The target is a putative DUF1687 domain-containing protein from Erysiphaceae.

Target sequence: MFRFHKTLDVITLFHKTNSSASRNVYNILKKASENASAASSGVSSSSDSSSFKKRDPFELEITEELPTRDQLRSILEYVREGPGIESVIINGAKNEDDAWKKMIANSDNLHRPLIVDWTRGRATSQTNESEILKMIGLQI

Starting nanobody, numbered sequentially along the chain: QVQLQESGGGLVQAGGSLRLSCVASGRIDSNDQMVWFRQAPGKERKFVAAIYGSSTEYAESVKGRFTISRDNAKNTVHLQMNSLKPEDTAVYYCHSLNLGTLVAYWGKGTQVTVSS

Backbone model:
């Protein structure tokens, strides 16, 4: 079965089901995905174009699996907040290689929830709704 | 492994045009999305434009001025930049993302400088 998609965007949530912060982020992203899909399908009678932009639909992937080595490399490239960025994503990490080793040694070293917008090249472990929406191109 | 090489950057007067090219040296398949990013001095890297098949997407700040296009026969992606502004000054990076595997590659970047 072949389906037509305009969606260029894939967002992954590396989720931790037993974390209330992660469940809140899940709900934020799920709602954002549903709103984007509704707008794309022509449900645009709401012309209240508030101060934020509607985003095109995106594929939302929810997983409790660890990122692969290549995915981790991409994530670290996407999160550019200054020196030592690896420790923001992986507890105690000093560089990319160290981040991989620490994550494999103890999966709890991965800081979750972790949101990755692969298409726009952005990633965050922030749990604040306005920061998440800002990152994925929605503003309040 | 894919290697990406950007070219076409340079110094241009405001209001001018530049055409950037990104050549891929590895196999790029139908699931590969090609993206342009830019990074101004002291700022975070920002999305500029993406192309996947016939679908395109642009950052609001460049809509109407920039056009992304793809030449599959040459394994090349272009960014046509018109009506350039000093704010467009940045290093422009080519980025490939396979939407099936989520494996990504980055180019080395090409400098664009727009003078007033």
């Amino acid at each position: 079965m072949f389906r037509f998609h305009k969606t260029l965007d894939v967002i992954t949530l590396f989720h931790k089901t037993n974390s209330s912060a992660s469940r809140n982020v899940y709900n934020i992203l799920k709602k954002a995905s549903e709103n984007a899909s509704a707008a794309s399908s022509g449900v645009s009678s709401s012309s209240d174009s508030s101060s934020f932009k509607k985003r095109d639909p995106f594929e939302l992937e929810i997983t409790e699996e660890l990122p692969t080595r290549d995915q981790l490399r991409s994530i670290l490239e996407y999160v550019r907040e200054g020196p030592g960025i690896e420790s923001v994503i992986i507890n105690g990490a000093k560089n990319e290689d160290d981040a991989w080793k620490k994550m494999i040694a103890n999966s709890d070293n991965l800081h979750r929830p972790l949101i990755v917008d692969w298409t726009r090249g952005r990633a965050t472990s922030q749990t604040n709704e306005s920061e998440i929406l800002k990152m994925i191109g929605l503003q309040i | 492994q894919v290697q990406l090489q950007e070219s076409g950057g340079g110094l241009v007067q405001a209001g001018g045009s530049l055409r950037l090219s990104c050549v891929a040296s590895g196999r790029i398949d139908s699931n590969d999305q090609m993206v342009w990013f830019r990074q101004a001095p002291g700022k975070e890297r920002k999305f500029v434009a993406a192309i996947y098949g016939s679908s395109t997407e642009y950052a609001e700040s460049v809509k109407g001025r920039f056009t992304i296009s793809r030449d599959n026969a040459k394994n090349t992606v272009h960014l046509q930049m018109n009506s350039l502004k000093p704010e467009d000054t940045a290093v422009y990076y080519c980025h490939s993302l396979n939407l099936g595997t989520l494996v990504a590659y980055w180019g080395k970047g090409t400098q664009v400088t727009v003078s007033s």

All structures here, and every gain, loss or lack of change in binding, are computed rather than measured.

The first trial introduces E57D/V103N into the nanobody, and predicted binding is stronger. In CDR2, E57 forms a salt bridge with target R120 but lies near the acidic target residues D9 and D56. The shorter aspartate keeps the bridge and, in this model, avoids those like charges. In CDR3, N103 replaces a nonpolar contact with target D70 by a hydrogen bond to target T68. Either change could account for the gain, and this variant becomes the parent sequence.

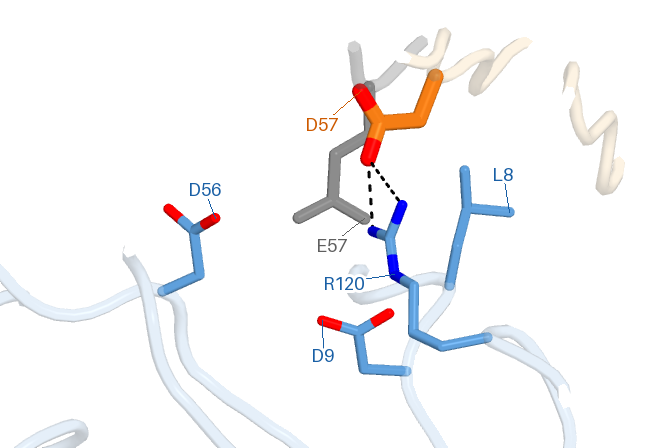
E57D near target L8, D9, D56 and R120, with the old side chain in gray, the new one in orange and target residues in blue. Only one of the repeated predictions is pictured each time, with dashes for its possible hydrogen bonds; the text follows the consensus of the predictions, so the two can differ.

In the second trial, S55M/D57Y/N103T is predicted to diminish binding sharply. Y57 rests against target L8 and hydrogen bonds to the backbone of target K6, but cannot form the R120 salt bridge. T103 gives up the bond to target T68 for contact with D70, and M55 leaves target L8, only grazing H5. Losing the two polar interactions probably outweighs the new contacts, and the parent sequence is retained.

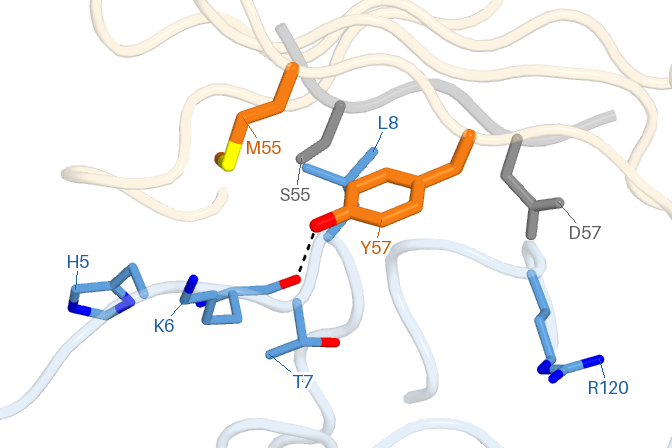
D57Y and S55M with target H5, K6, T7, L8 and R120.

Predicted affinity is lower with A50S/L102H/A104V, the third trial, despite several added contacts. S50 hydrogen bonds to target T7, H102 trades target W118 for a hydrogen bond to E61, and V104 presses against target D70, Q71 and W118. However, binder T101 and N103 lose their bonds to target Q71 and T68, suggesting that the altered side chains unsettle CDR3. None is kept.

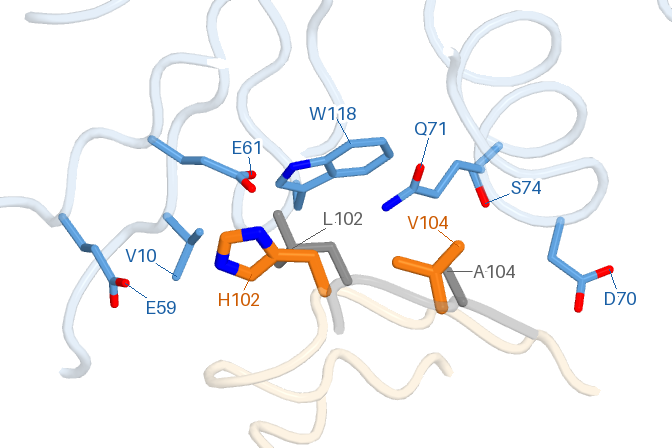
L102H and A104V with target V10, E59, E61, D70, Q71, S74 and W118.

The fourth trial, N98Y/L99A in CDR3, gives weaker predicted binding. Position 98 has no stable target contact with either side chain, while position 99 moves from target V10 to L8. The nanobody shifts on the target, breaking the salt bridge from D57 to target R120 and the hydrogen bond from Q33 to target T119. These losses plausibly explain the decline, and the parent sequence stands.

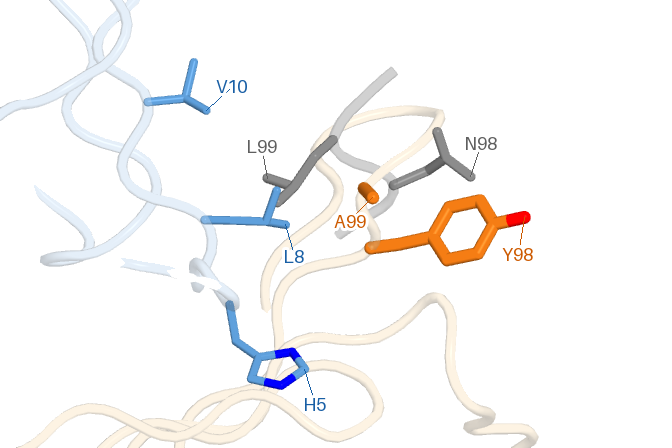
L99A and N98Y with target H5, L8 and V10.

For the fifth trial, I51V/L97R/A104Y is predicted to be severely damaging and is discarded. No reliable binding arrangement emerges, so only the old contacts offer clues. Binder L97 lies against target W118, a hydrophobic setting that may not suit arginine. A104 just reaches target D70 and S74, where a tyrosine might not fit, and I51 makes only marginal contact with target L8.

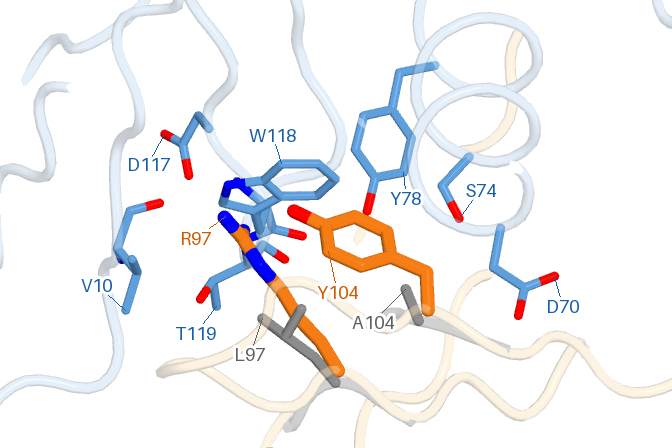
A104Y and L97R laid onto the earlier design's pose, with target V10, D70, S74, Y78, D117, W118 and T119.

With D57Y/A104Y in the sixth trial, predicted binding is again much weaker, and the nanobody cannot be placed with confidence. The pair removes the acidic partner of target R120 and puts a large ring beside the target helix bearing D70 and S74. Each mutation has already appeared in an unfavorable combination, so their shares remain unclear. Neither is carried forward.

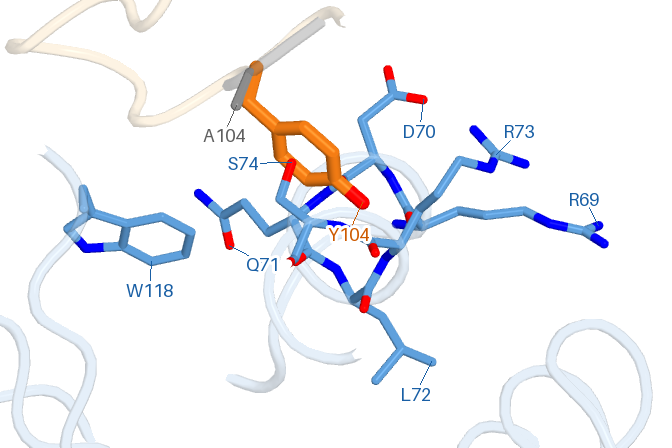
A104Y laid onto the earlier design's pose, with target R69, D70, Q71, L72, R73, S74 and W118.

The seventh trial combines Y52I/D57E/A104I, and predicted affinity is far lower, with no dependable model of the complex. I52 removes the aromatic ring that meets target L8, and E57 restores the longer acid of the starting design. Every variant that enlarges A104 has fared worse, which suggests limited room there, although other mutations always accompany it. The parent sequence is unchanged.

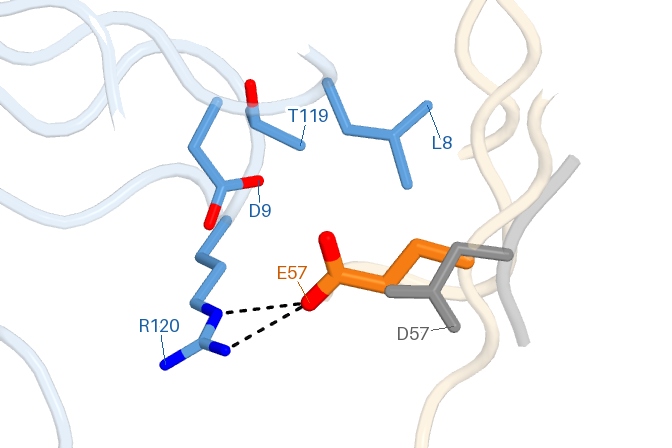
D57E with target L8, D9, T119 and R120.

In the eighth trial, D32Y/L97I/L99A is predicted to boost binding. I97 preserves the hydrophobic contact with target W118, A99 gives up the contact with target V10, and position 32 in CDR1 has no persistent target contact before or after. The contacts do not explain the improvement. L99A, also present in the fourth trial, is evidently compatible with a gain in this combination. All three mutations enter the parent sequence.

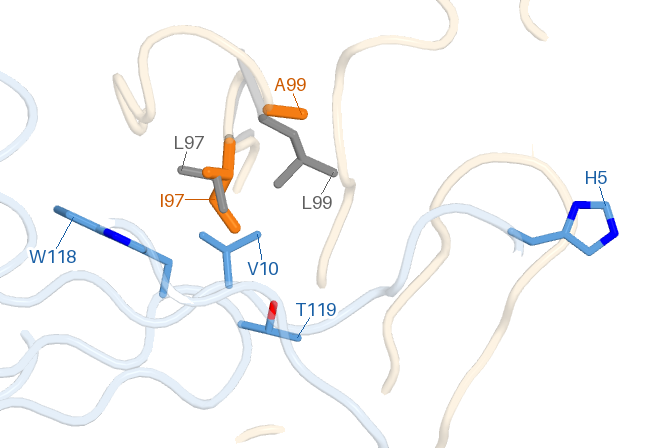
L97I and L99A with target H5, V10, W118 and T119.

The ninth trial, Q33T/Y52F, is predicted to be advantageous. In CDR1, T33 gives up the hydrogen bonds that glutamine makes to target T119 and the L8 backbone, and only brushes those residues. F52 covers target K6, T7 and L8 as tyrosine does, so the hydroxyl appears dispensable. Binder Y105 gains a hydrogen bond to target D70, which may contribute, but the contacts at the mutated positions offer no clear explanation. This variant is the new parent sequence.

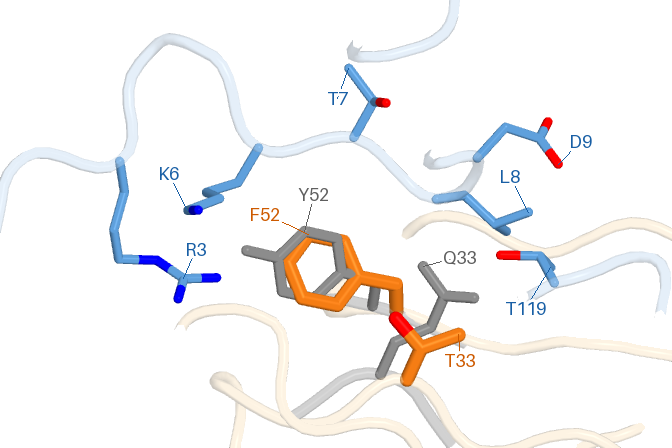
Y52F and Q33T with target R3, K6, T7, L8, D9 and T119.

V35G/G100Q/Y105L, the tenth trial, makes predicted binding much weaker. L105 loses both the hydrogen bond and the ring contact with target D70. G35 drops a faint contact with target T119, and Q100 merely skims target F2 and K6. Binder F47, H95 and W106 also lose packing against target T119, Y78 and E77, respectively, suggesting a broader loosening of the interface. The mutations are rejected.

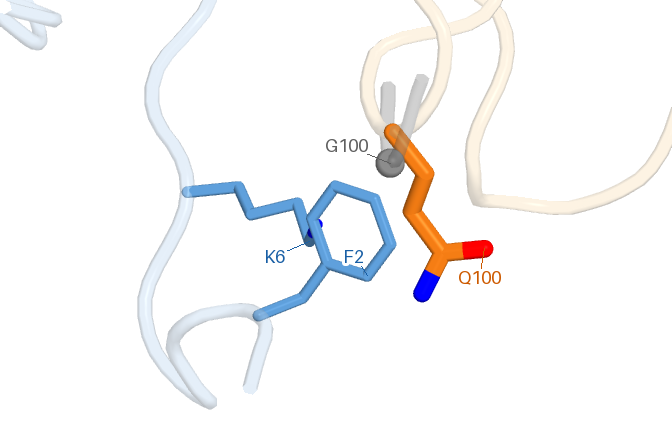
G100Q with target F2 and K6.

The eleventh trial, S30Y/I51L, is predicted to diminish binding greatly, although neither position has much direct contact. Y30 just reaches target L8, while L51 loses a light touch on it. Nearby, binder A50 and S55 separate from target L8, and F52 loses target K6 while gaining D9. One reading is that I51 helps shape CDR2, but the pair does not isolate that effect. The parent sequence stays.

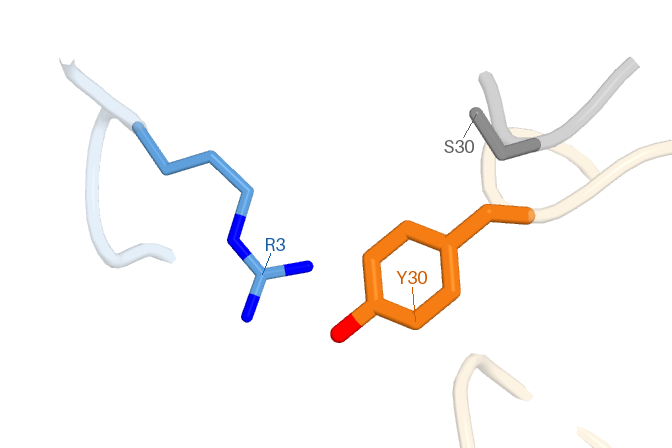
S30Y with target R3.

Predicted affinity is far lower for F52I/L102K/Y105R in the twelfth trial. K102 and R105 form salt bridges with target E59 and D70, but K102 leaves target W118 and I52 leaves target T7. Binder T101 and N103 lose their hydrogen bonds to target Q71 and T68, and H95 loses packing with target Y78. The added charge pairs apparently cannot make up for the disturbed fit, and the variant is set aside.

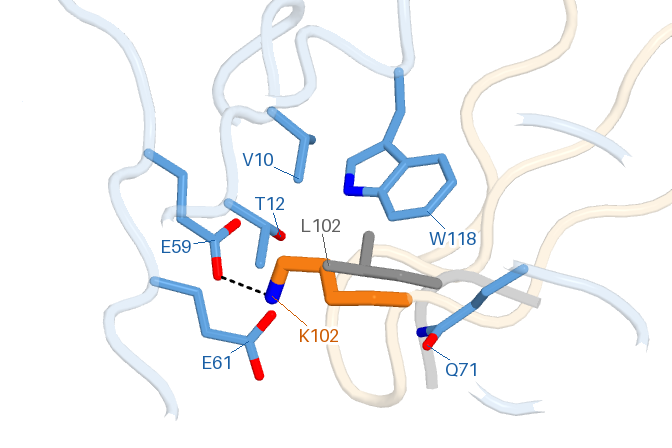
L102K with target V10, T12, E59, E61, Q71 and W118.

In the thirteenth trial, D57R/I97L/N103V is predicted to be highly damaging. In the parent sequence, D57 pairs with target R120, although it now lies near target D56 as well. Arginine reverses this, bridging to target D9 and D56 while facing the like charge of R120. L97 still meets target W118, but V103 loses the bond to target T68, and binder Y105 detaches from target D70. As in the second trial, the R120 and T68 interactions disappear together, a likely cause of the decline. Nothing is adopted.

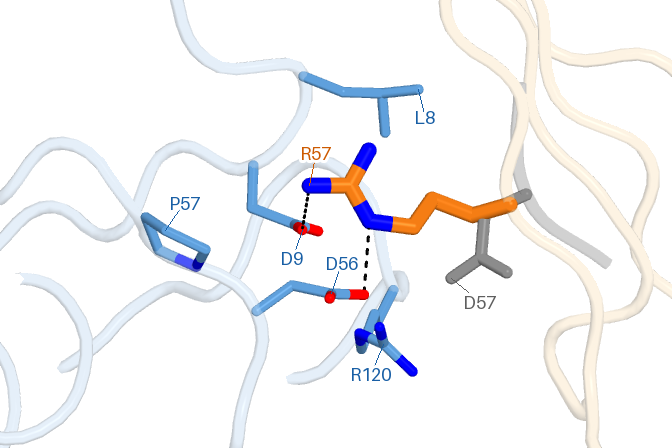
D57R with target L8, D9, D56, P57 and R120.

With F52Y/A99D, the fourteenth trial, predicted binding is weaker. Y52 meets the same target residues as phenylalanine, K6, T7 and L8. D99 comes up against target K6 without forming a salt bridge, and the backbone of binder L102 gains a hydrogen bond to target Q71. These contacts do not account for the loss, and the parent sequence keeps F52 and A99.

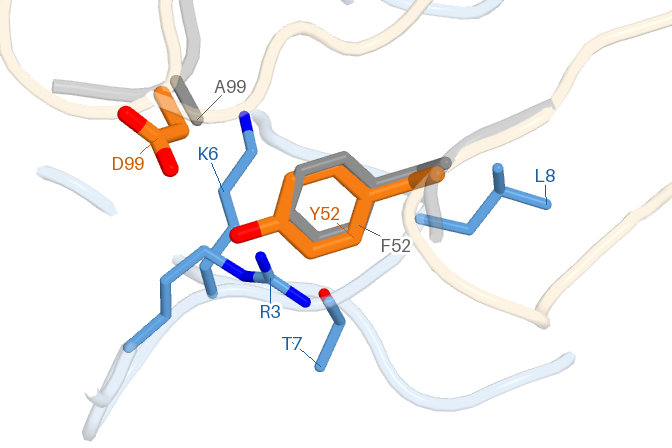
F52Y and A99D with target R3, K6, T7 and L8.

The fifteenth trial, T33K/F52D/Y105N, gives much lower predicted affinity and no trustworthy placement of the nanobody. It introduces charges at two positions beside the hydrophobic target L8, and removes the rings that lie along target K6 to L8 and against D70. Any of these changes could be responsible, and none is kept.

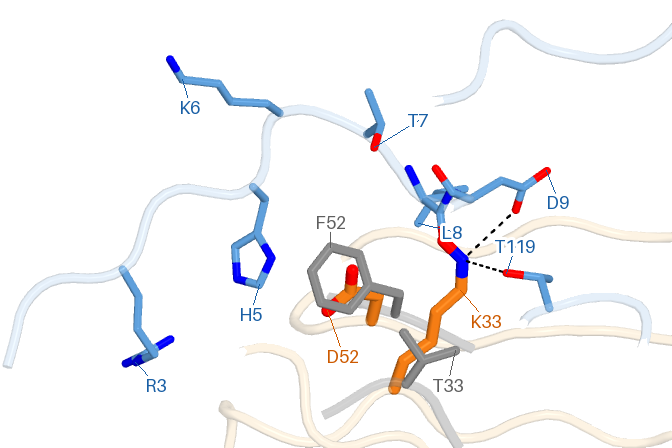
F52D and T33K with target R3, H5, K6, T7, L8, D9 and T119.

The best design overall comes from the ninth trial and carries D32Y/Q33T/Y52F/E57D/L97I/L99A/V103N. Its modelled interface is confident, and its predicted binding is much stronger than that of the starting nanobody.

Final sequence: QVQLQESGGGLVQAGGSLRLSCVASGRIDSNYTMVWFRQAPGKERKFVAAIFGSSTDYAESVKGRFTISRDNAKNTVHLQMNSLKPEDTAVYYCHSINAGTLNAYWGKGTQVTVSS

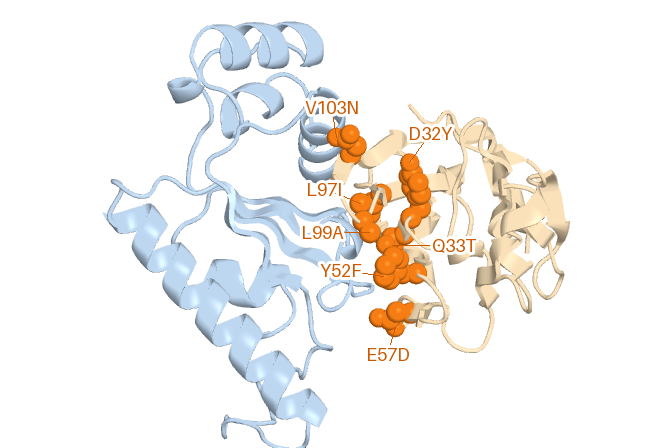
The whole final complex, with the target in pale blue, the binder in pale orange and side chains that differ from the start as orange spheres.

Against this target, the predictions favor hydrophobic contacts bordered by well-placed polar groups, though mutations were always tested in combination. In CDR2, they favor an aromatic ring at position 52, preferably phenylalanine, along target K6 to L8, and a short acid at 57 to pair with target R120. In CDR3, they favor aliphatic side chains at 97 and 102 against target W118, asparagine at 103 to bond with target T68, a small residue at 104 beside S74, and tyrosine at 105 against D70. The backbone of binder T101 bonds to target Q71, and H95 to target Y78. The framework completes the modelled interface, with F37 and F47 against target R120, W106 against target E77 and Y78, and R45 paired with target E77.

The predictions disfavor bulk at 104, loss of the acid at 57 or the rings at 52 and 105, and charged replacements for the side chains facing target W118. New salt bridges or hydrogen bonds are not expected to help when they come at the expense of these existing contacts.